The target was NusA, a probable transcription termination protein from Methanocaldococcus.

Target sequence: MAKVRLTTEEIMKIGFFEKIANVPILDCVLNDERVAFIVKEGDVGAAIGKGGENVKTAEEKFGKKVDIIEYSDDWRKFIRNIFAPIQLDDVWVKRVGKDVVAFIKINPKVRRAVFGEKGKNLERALKILKRHTKITKIKVIVENQKFKRKRAKRPVVKDQQQEQTETKQETDVQQDVKETVKE

Starting minibinder sequence: MKFEIDLDPESLLESLREIYRKLKKLKKKVARKGKGGKAEREELEEIRVIYEVIRRRFLRYFRRRRRFFFFQ

In silico complex, binder last:
Amino acid sequence: MAKVRLTTEEIMKIGFFEKIANVPILDCVLNDERVAFIVKEGDVGAAIGKGGENVKTAEEKFGKKVDIIEYSDDWRKFIRNIFAPIQLDDVWVKRVGKDVVAFIKINPKVRRAVFGEKGKNLERALKILKRHTKITKIKVIVENQKFKRKRAKRPVVKDQQQEQTETKQETDVQQDVKETVKE
Amino acid sequence: MKFEIDLDPESLLESLREIYRKLKKLKKKVARKGKGGKAEREELEEIRVIYEVIRRRFLRYFRRRRRFFFFQ
Repeated sequence: MAKVRLTTEEIMKIGFFEKIANVPILDCVLNDERVAFIVKEGDVGAAIGKGGENVKTAEEKFGKKVDIIEYSDDWRKFIRNIFAPIQLDDVWVKRVGKDVVAFIKINPKVRRAVFGEKGKNLERALKILKRHTKITKIKVIVENQKFKRKRAKRPVVKDQQQEQTETKQETDVQQDVKETVKE
Repeated sequence: MKFEIDLDPESLLESLREIYRKLKKLKKKVARKGKGGKAEREELEEIRVIYEVIRRRFLRYFRRRRRFFFFQ
């Protein structure tokens, strides 16, 4: 995993938020519009506060939207948490050459939200994943709704302890979709 | 005052020492200037927050390391 390095601004925001929420903050990631705080699994409710009071207080203080992202050792769940409340159609992780790649299959209507303005949301997601996982790239697959398979429950019972391991087919819909999050 | 602080335990300890020295110097400077040291008081508050955040993180890491050692 890459080293986490915090700037003064990130440290100050962590200090403020830990004080009001009284939970440890694992990481703080910023962009022009948002402050994201990473919290450990189970701490989301305390971080948000009753009626969202802690988030509202932080938003007023920082002049930016505040996101609380729950850390998970399950990387597929963590990816979904990073992009919440945007719904992702499918998420899986696969080694491709030297890289560990997060694949995110999405409906075209959420494509702009997933990328964010100038790709900033995708950049933020990749920064978080690089700091907390072995993932080094995100690949976004935009699916045509006509080909989206309906999930059928099979007669074979599978252990639910292991995440969704159902076979996924890549859809070559938007190979040329601009992906600028990795250098 | 700008900091970039690596969060590994050895870097945290080094950062704590540096921040503490700056905190002490700035406290003396604020005391000398009295009412006229508005900029210095603001900087002192910033450094105090940085110190507390880094100290808490170091202590959390140190406690986990101690527990791991106990079970080996």

Every structure and outcome here was computed, and nothing was measured in a laboratory.

The first mutant combined the binder swaps I5F and R64E, and its predicted affinity rose relative to the starting design. On the binder's strand, F5 kept the isoleucine's backbone hydrogen bond to target L6 and its packing against target I11. In the second helix, R64 had lacked a regular partner, whereas E64 grazed target K40. A larger hydrophobic surface or an acid near the lysine could have helped, but the effects were not separated. This mutant became the incumbent.

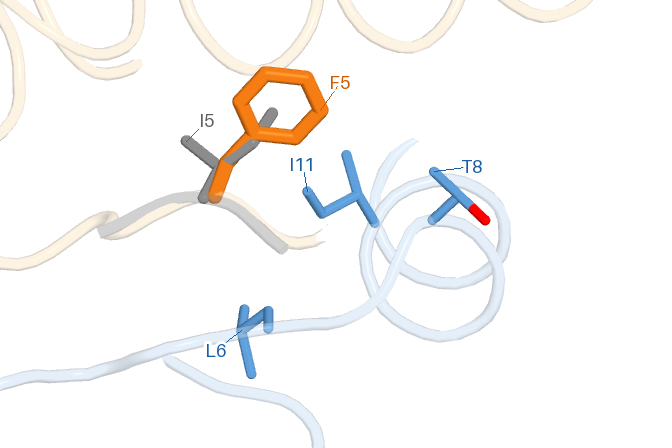
I5F beside target L6, T8 and I11, with the old side chain gray, the new one orange and the target's residues blue. Here and below, any dashes link polar atoms that lie close in one sampled model; the discussion ignores those that don't recur across predictions.

The model suggested that R56Y with R60W left affinity far lower than before. Both arginines, a turn apart on the binder's second helix, had formed salt bridges with target E18, and R60 had also rested against target P24. The mutant could not be placed reliably on the target, plausibly because neutral aromatic rings cannot replace that charge pairing. The incumbent stood.

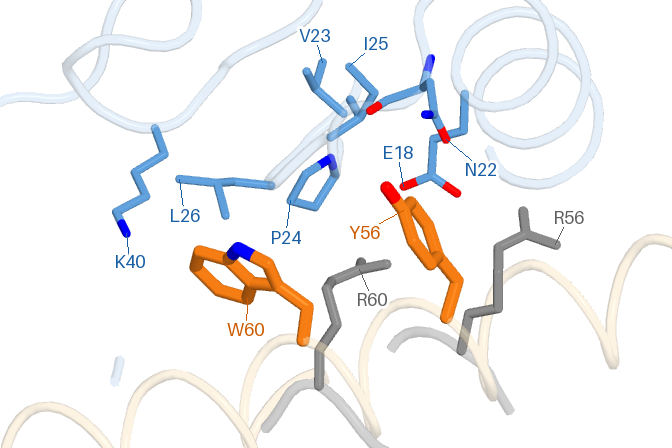
R56Y and R60W, with target residues including E18, P24 and L26.

The affinity of the L7F and R60K mutant was estimated to be far below the incumbent's. L7, in the loop after the binder's strand, had made a backbone hydrogen bond to target V4 and nestled against target L6 and I11. No dependable bound structure emerged. Phenylalanine may have been too bulky, or lysine, despite its charge, may have lacked the arginine's reach toward target E18. Neither swap was kept.

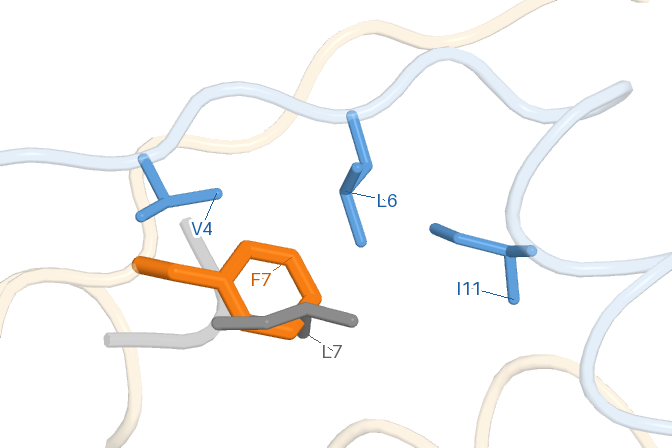
L7F beside target V4, L6 and I11.

With E14P and I50V on the binder, computed affinity increased over the incumbent's. Position 14, in the first helix, had no lasting contact with the target before or after. In the second helix, I50 had touched target T8, I11 and M12, and the shorter valine retained T8 and I11. Valine may have fitted more comfortably, or proline may have altered the first helix, but the contacts did not settle the matter. Both swaps were carried forward.

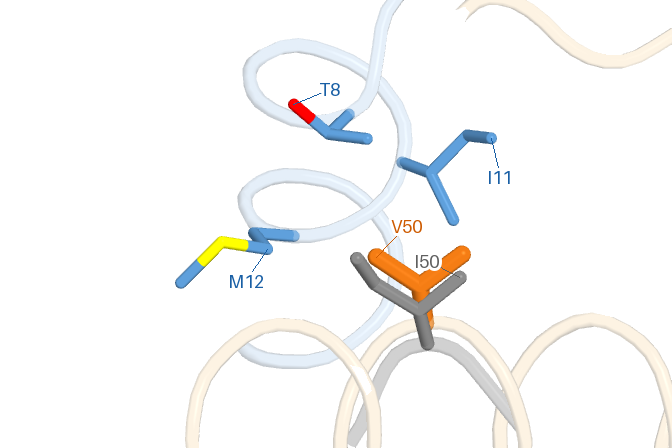
I50V beside target T8, I11 and M12.

For the F5M and R57Q mutant, predicted affinity fell sharply. Binder F5 had lain against target I11, while R57 had reached from the second helix to hydrogen-bond with the backbone of target I25 and L26. The mutant's position on the target was uncertain. Glutamine, shorter and uncharged, may have failed to reach that backbone, although exchanging a rigid ring for flexible methionine could also have contributed. The incumbent was retained.

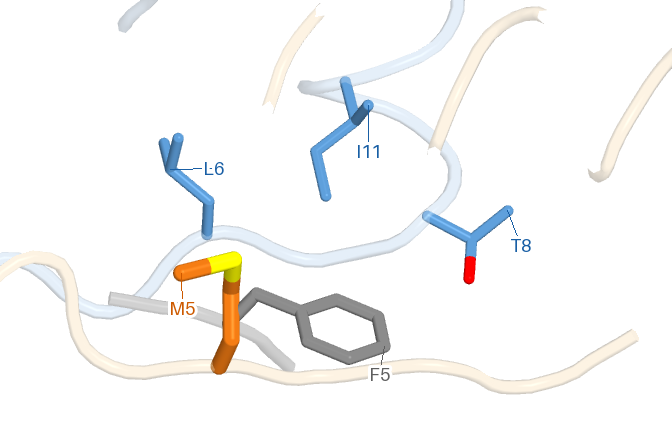
F5M beside target L6, T8 and I11.

Modelling indicated that R56L with R60E left affinity much lower than the incumbent's. Both of the binder's salt bridges to target E18 were again removed, and again no trustworthy complex resulted. Leucine offered no countercharge, and glutamate may have repelled the target's acid. The pair was discarded, and its resemblance to the aromatic mutant pointed to the missing arginines as the likely common cause.

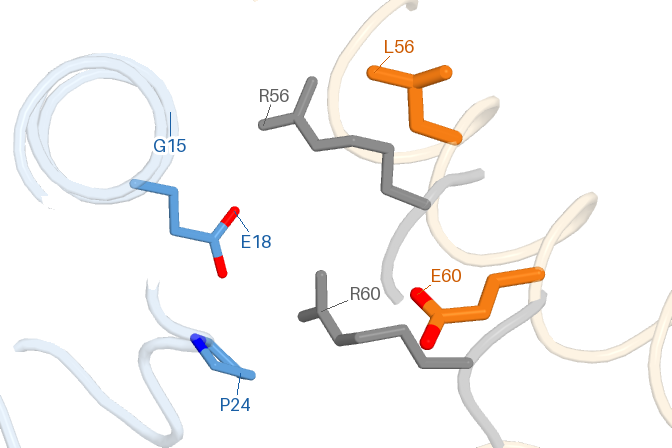
R56L and R60E beside target G15, E18 and P24.

The D6S and L7A mutant was estimated to bind far more weakly than the incumbent. On the binder's strand, D6 had formed a salt bridge with target R5, whereas serine only brushed target V4 and R5. Binder A7 kept the backbone bond to target V4 and the contact with target L6 but no longer reached target I11. Either loss could have mattered, and the backbone bond was apparently not enough. Both swaps were dropped.

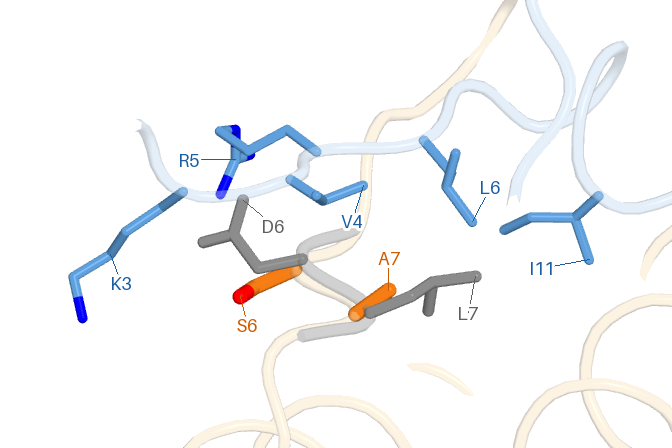
D6S and L7A among target K3, V4, R5, L6 and I11.

With D8T and I19A, predicted affinity increased relative to the incumbent. In the binder's loop, threonine preserved the aspartate's hydrogen bond to the backbone of target V4 but gave up its contact with target K3. Position 19, in the first helix, engaged the target in neither form. The salt bridge between binder D6 and target R5 also disappeared, so the contacts did not explain the gain. This mutant became the incumbent.

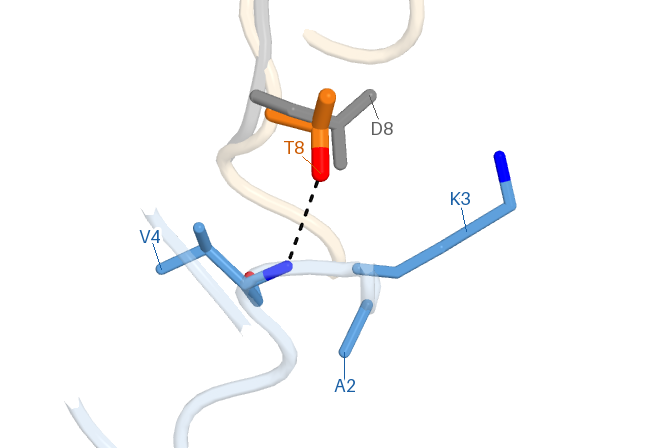
D8T beside target A2, K3 and V4.

For the L7I and F69H mutant, computed affinity fell. Binder L7 had packed against target I11, whereas isoleucine lay against target V4 and L6. Binder T8 and R57 also lost their hydrogen bonds to target V4 and L26, respectively. Position 69, late in the second helix, had no persistent partner either way, making isoleucine's branching near the backbone the likelier cause. The incumbent stayed.

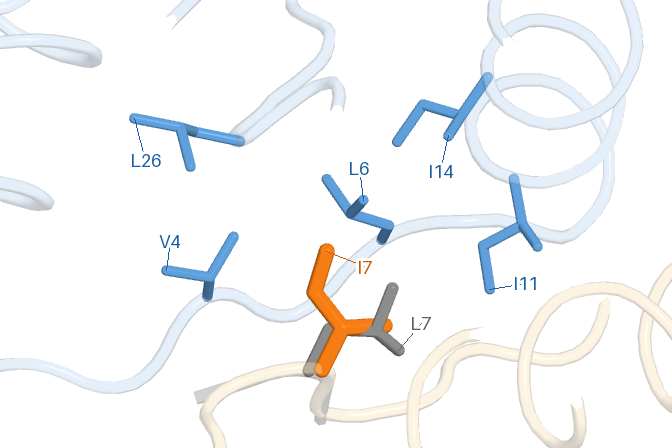
L7I among target V4, L6, I11, I14 and L26.

The model suggested that Y20K with G36E left affinity about where it was. Neither position 20, in the binder's first helix, nor position 36, in a loop, held on to the target before or after, which probably explained why the new charges were tolerated. Binder V53 picked up a contact with target I14 without evident benefit, and the swaps were not adopted.

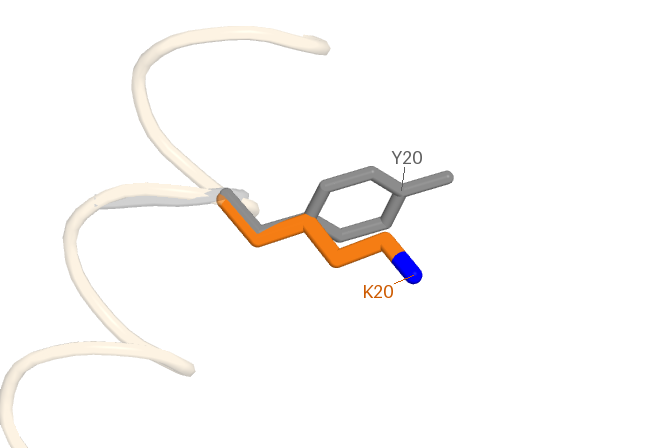
Y20K, with no target residue near enough to draw.

The affinity of the S15A and R66G mutant was estimated to be close to the incumbent's. These positions, in the binder's first and second helices, made no sustained target contact with either old or new residues. Binder L7 regained its contact with target L6, but the incumbent was unchanged.

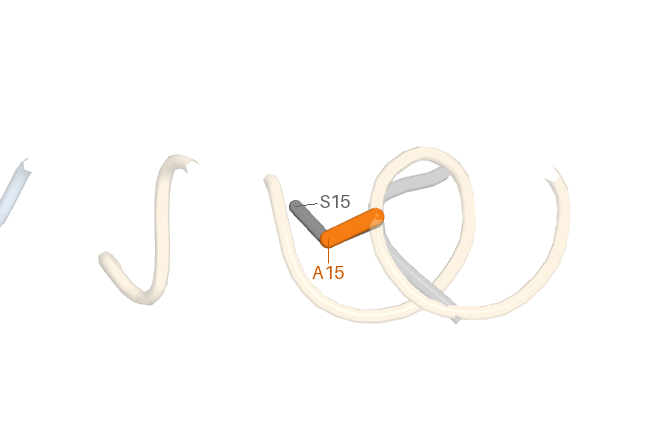
S15A, with no target residue close enough to appear.

With L7Q and E46T, predicted affinity decreased steeply. Binder Q7 kept the backbone bond to target V4, touched target L6 and hydrogen-bonded to the backbone of target L26, but lost the leucine's contact with target I11. Binder R57 meanwhile lost its own bond to L26. In the second helix, T46 met target M12 as the glutamate had. A polar amide in hydrophobic surroundings was the more plausible culprit, though it was not isolated. Neither swap was retained.

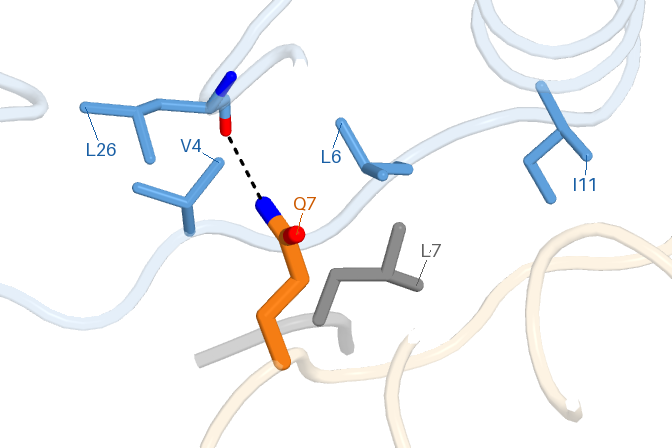
L7Q beside target V4, L6, I11 and L26.

For the L7I and A39E mutant, modelled affinity fell relative to the incumbent. Position 39, in the binder's second helix, remained without a regular partner. Isoleucine this time reached target I11 as well as V4 and L6, yet binder T8 again lost its hydrogen bond to target V4, and binder R57 its hold on target L26. Broader packing apparently did not mean a better fit, and the mutant was set aside.

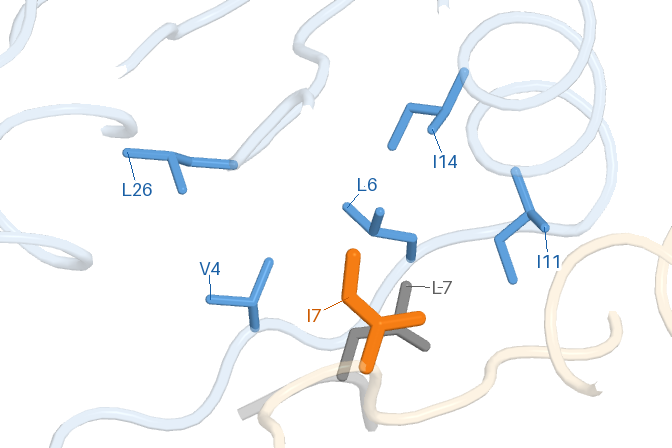
L7I beside target V4, L6, I11, I14 and L26.

The calculation indicated that L7I with E45R left affinity lower than before. In the binder's second helix, R45 skimmed target M12, where the glutamate had made no lasting contact. Isoleucine again met target V4, L6 and I11, and binder R57 again ceased to pack against target L26. Here the hydrogen bonds survived, so their loss could not be the whole explanation for the isoleucine mutants. The incumbent remained.

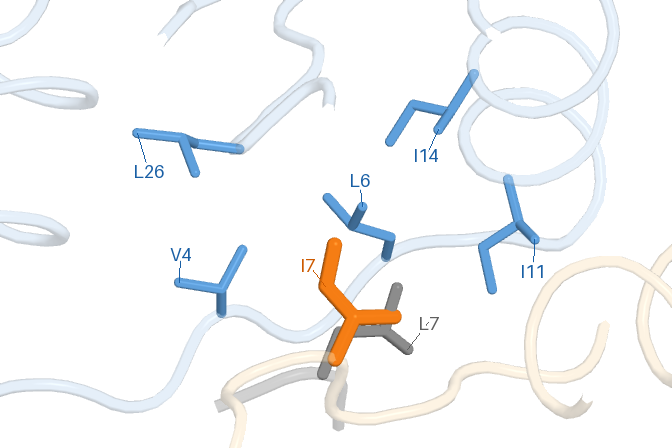
L7I with target V4, L6, I11, I14 and L26 around it.

The affinity of the F5Y and V53L mutant was estimated to be far lower than the incumbent's. Binder F5 and V53 had converged on target I11 from the strand and the second helix, and enlarging both left no reliable binding arrangement. Crowding or burial of the tyrosine hydroxyl might have been responsible. Both swaps were rejected.

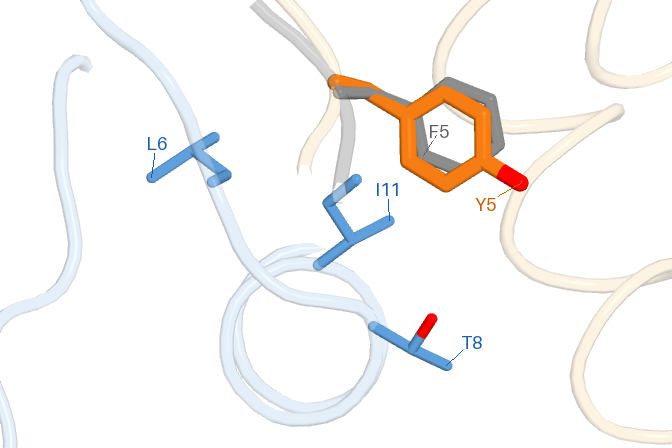
F5Y beside target L6, T8 and I11.

With L7I and I54L on the binder, computed affinity decreased, and the incumbent was kept. Position 54, in the second helix, had no stable target contact in either form. Binder I7 touched target V4, L6 and I11, while binder T8 lost its bond to target V4 and binder R57 let go of target L26. The recurring decline with different companion swaps implicated L7I, perhaps through a shift that loosened R57.

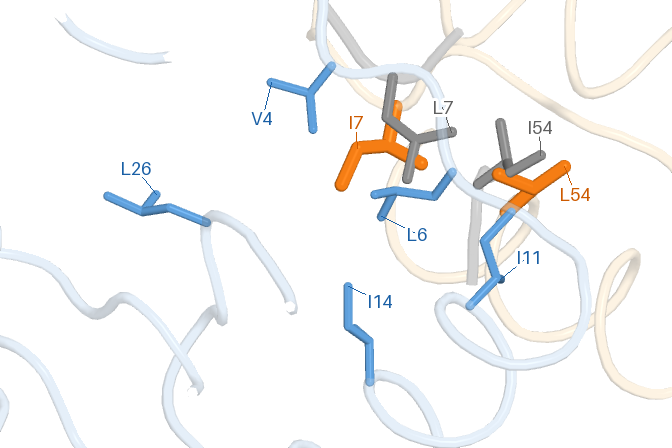
L7I and I54L with target V4, L6, I11, I14 and L26.

The best design overall carried I5F, R64E, E14P, I50V, D8T and I19A. It was predicted to bind far better than the starting design, through a confidently modelled interface in which binder E64 formed a salt bridge with target K40.

Final sequence: MKFEFDLTPESLLPSLREAYRKLKKLKKKVARKGKGGKAEREELEEIRVVYEVIRRRFLRYFRERRRFFFFQ

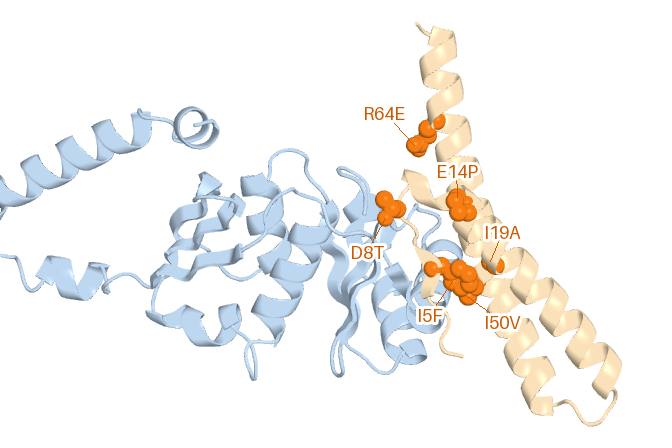
The whole final complex, with the target pale blue, the binder pale orange and side chains that differ from the start as orange spheres.

The predictions favored a binder that paired its backbone at positions 3, 5 and 7 with target T8, L6 and V4, and set an acid at position 4 against target R5. They favored closely sized hydrophobic side chains around target I11, namely binder F5, L7, V50 and V53, with binder E46 and V49 covering target M12. On the second helix, they preferred arginines at 56 and 60 for target E18, and at 57 for the backbone of target I25 and L26. Threonine at binder position 8 and glutamate at 64 accompanied gains, though no swap was tested alone.

The changes to avoid, by the same predictions, were removing those arginines, enlarging binder F5 and V53 together, and replacing binder L7 with an aromatic, small, polar or differently branched residue. Binder positions 15, 20, 36 and 66 tolerated the swaps tried without predicted benefit.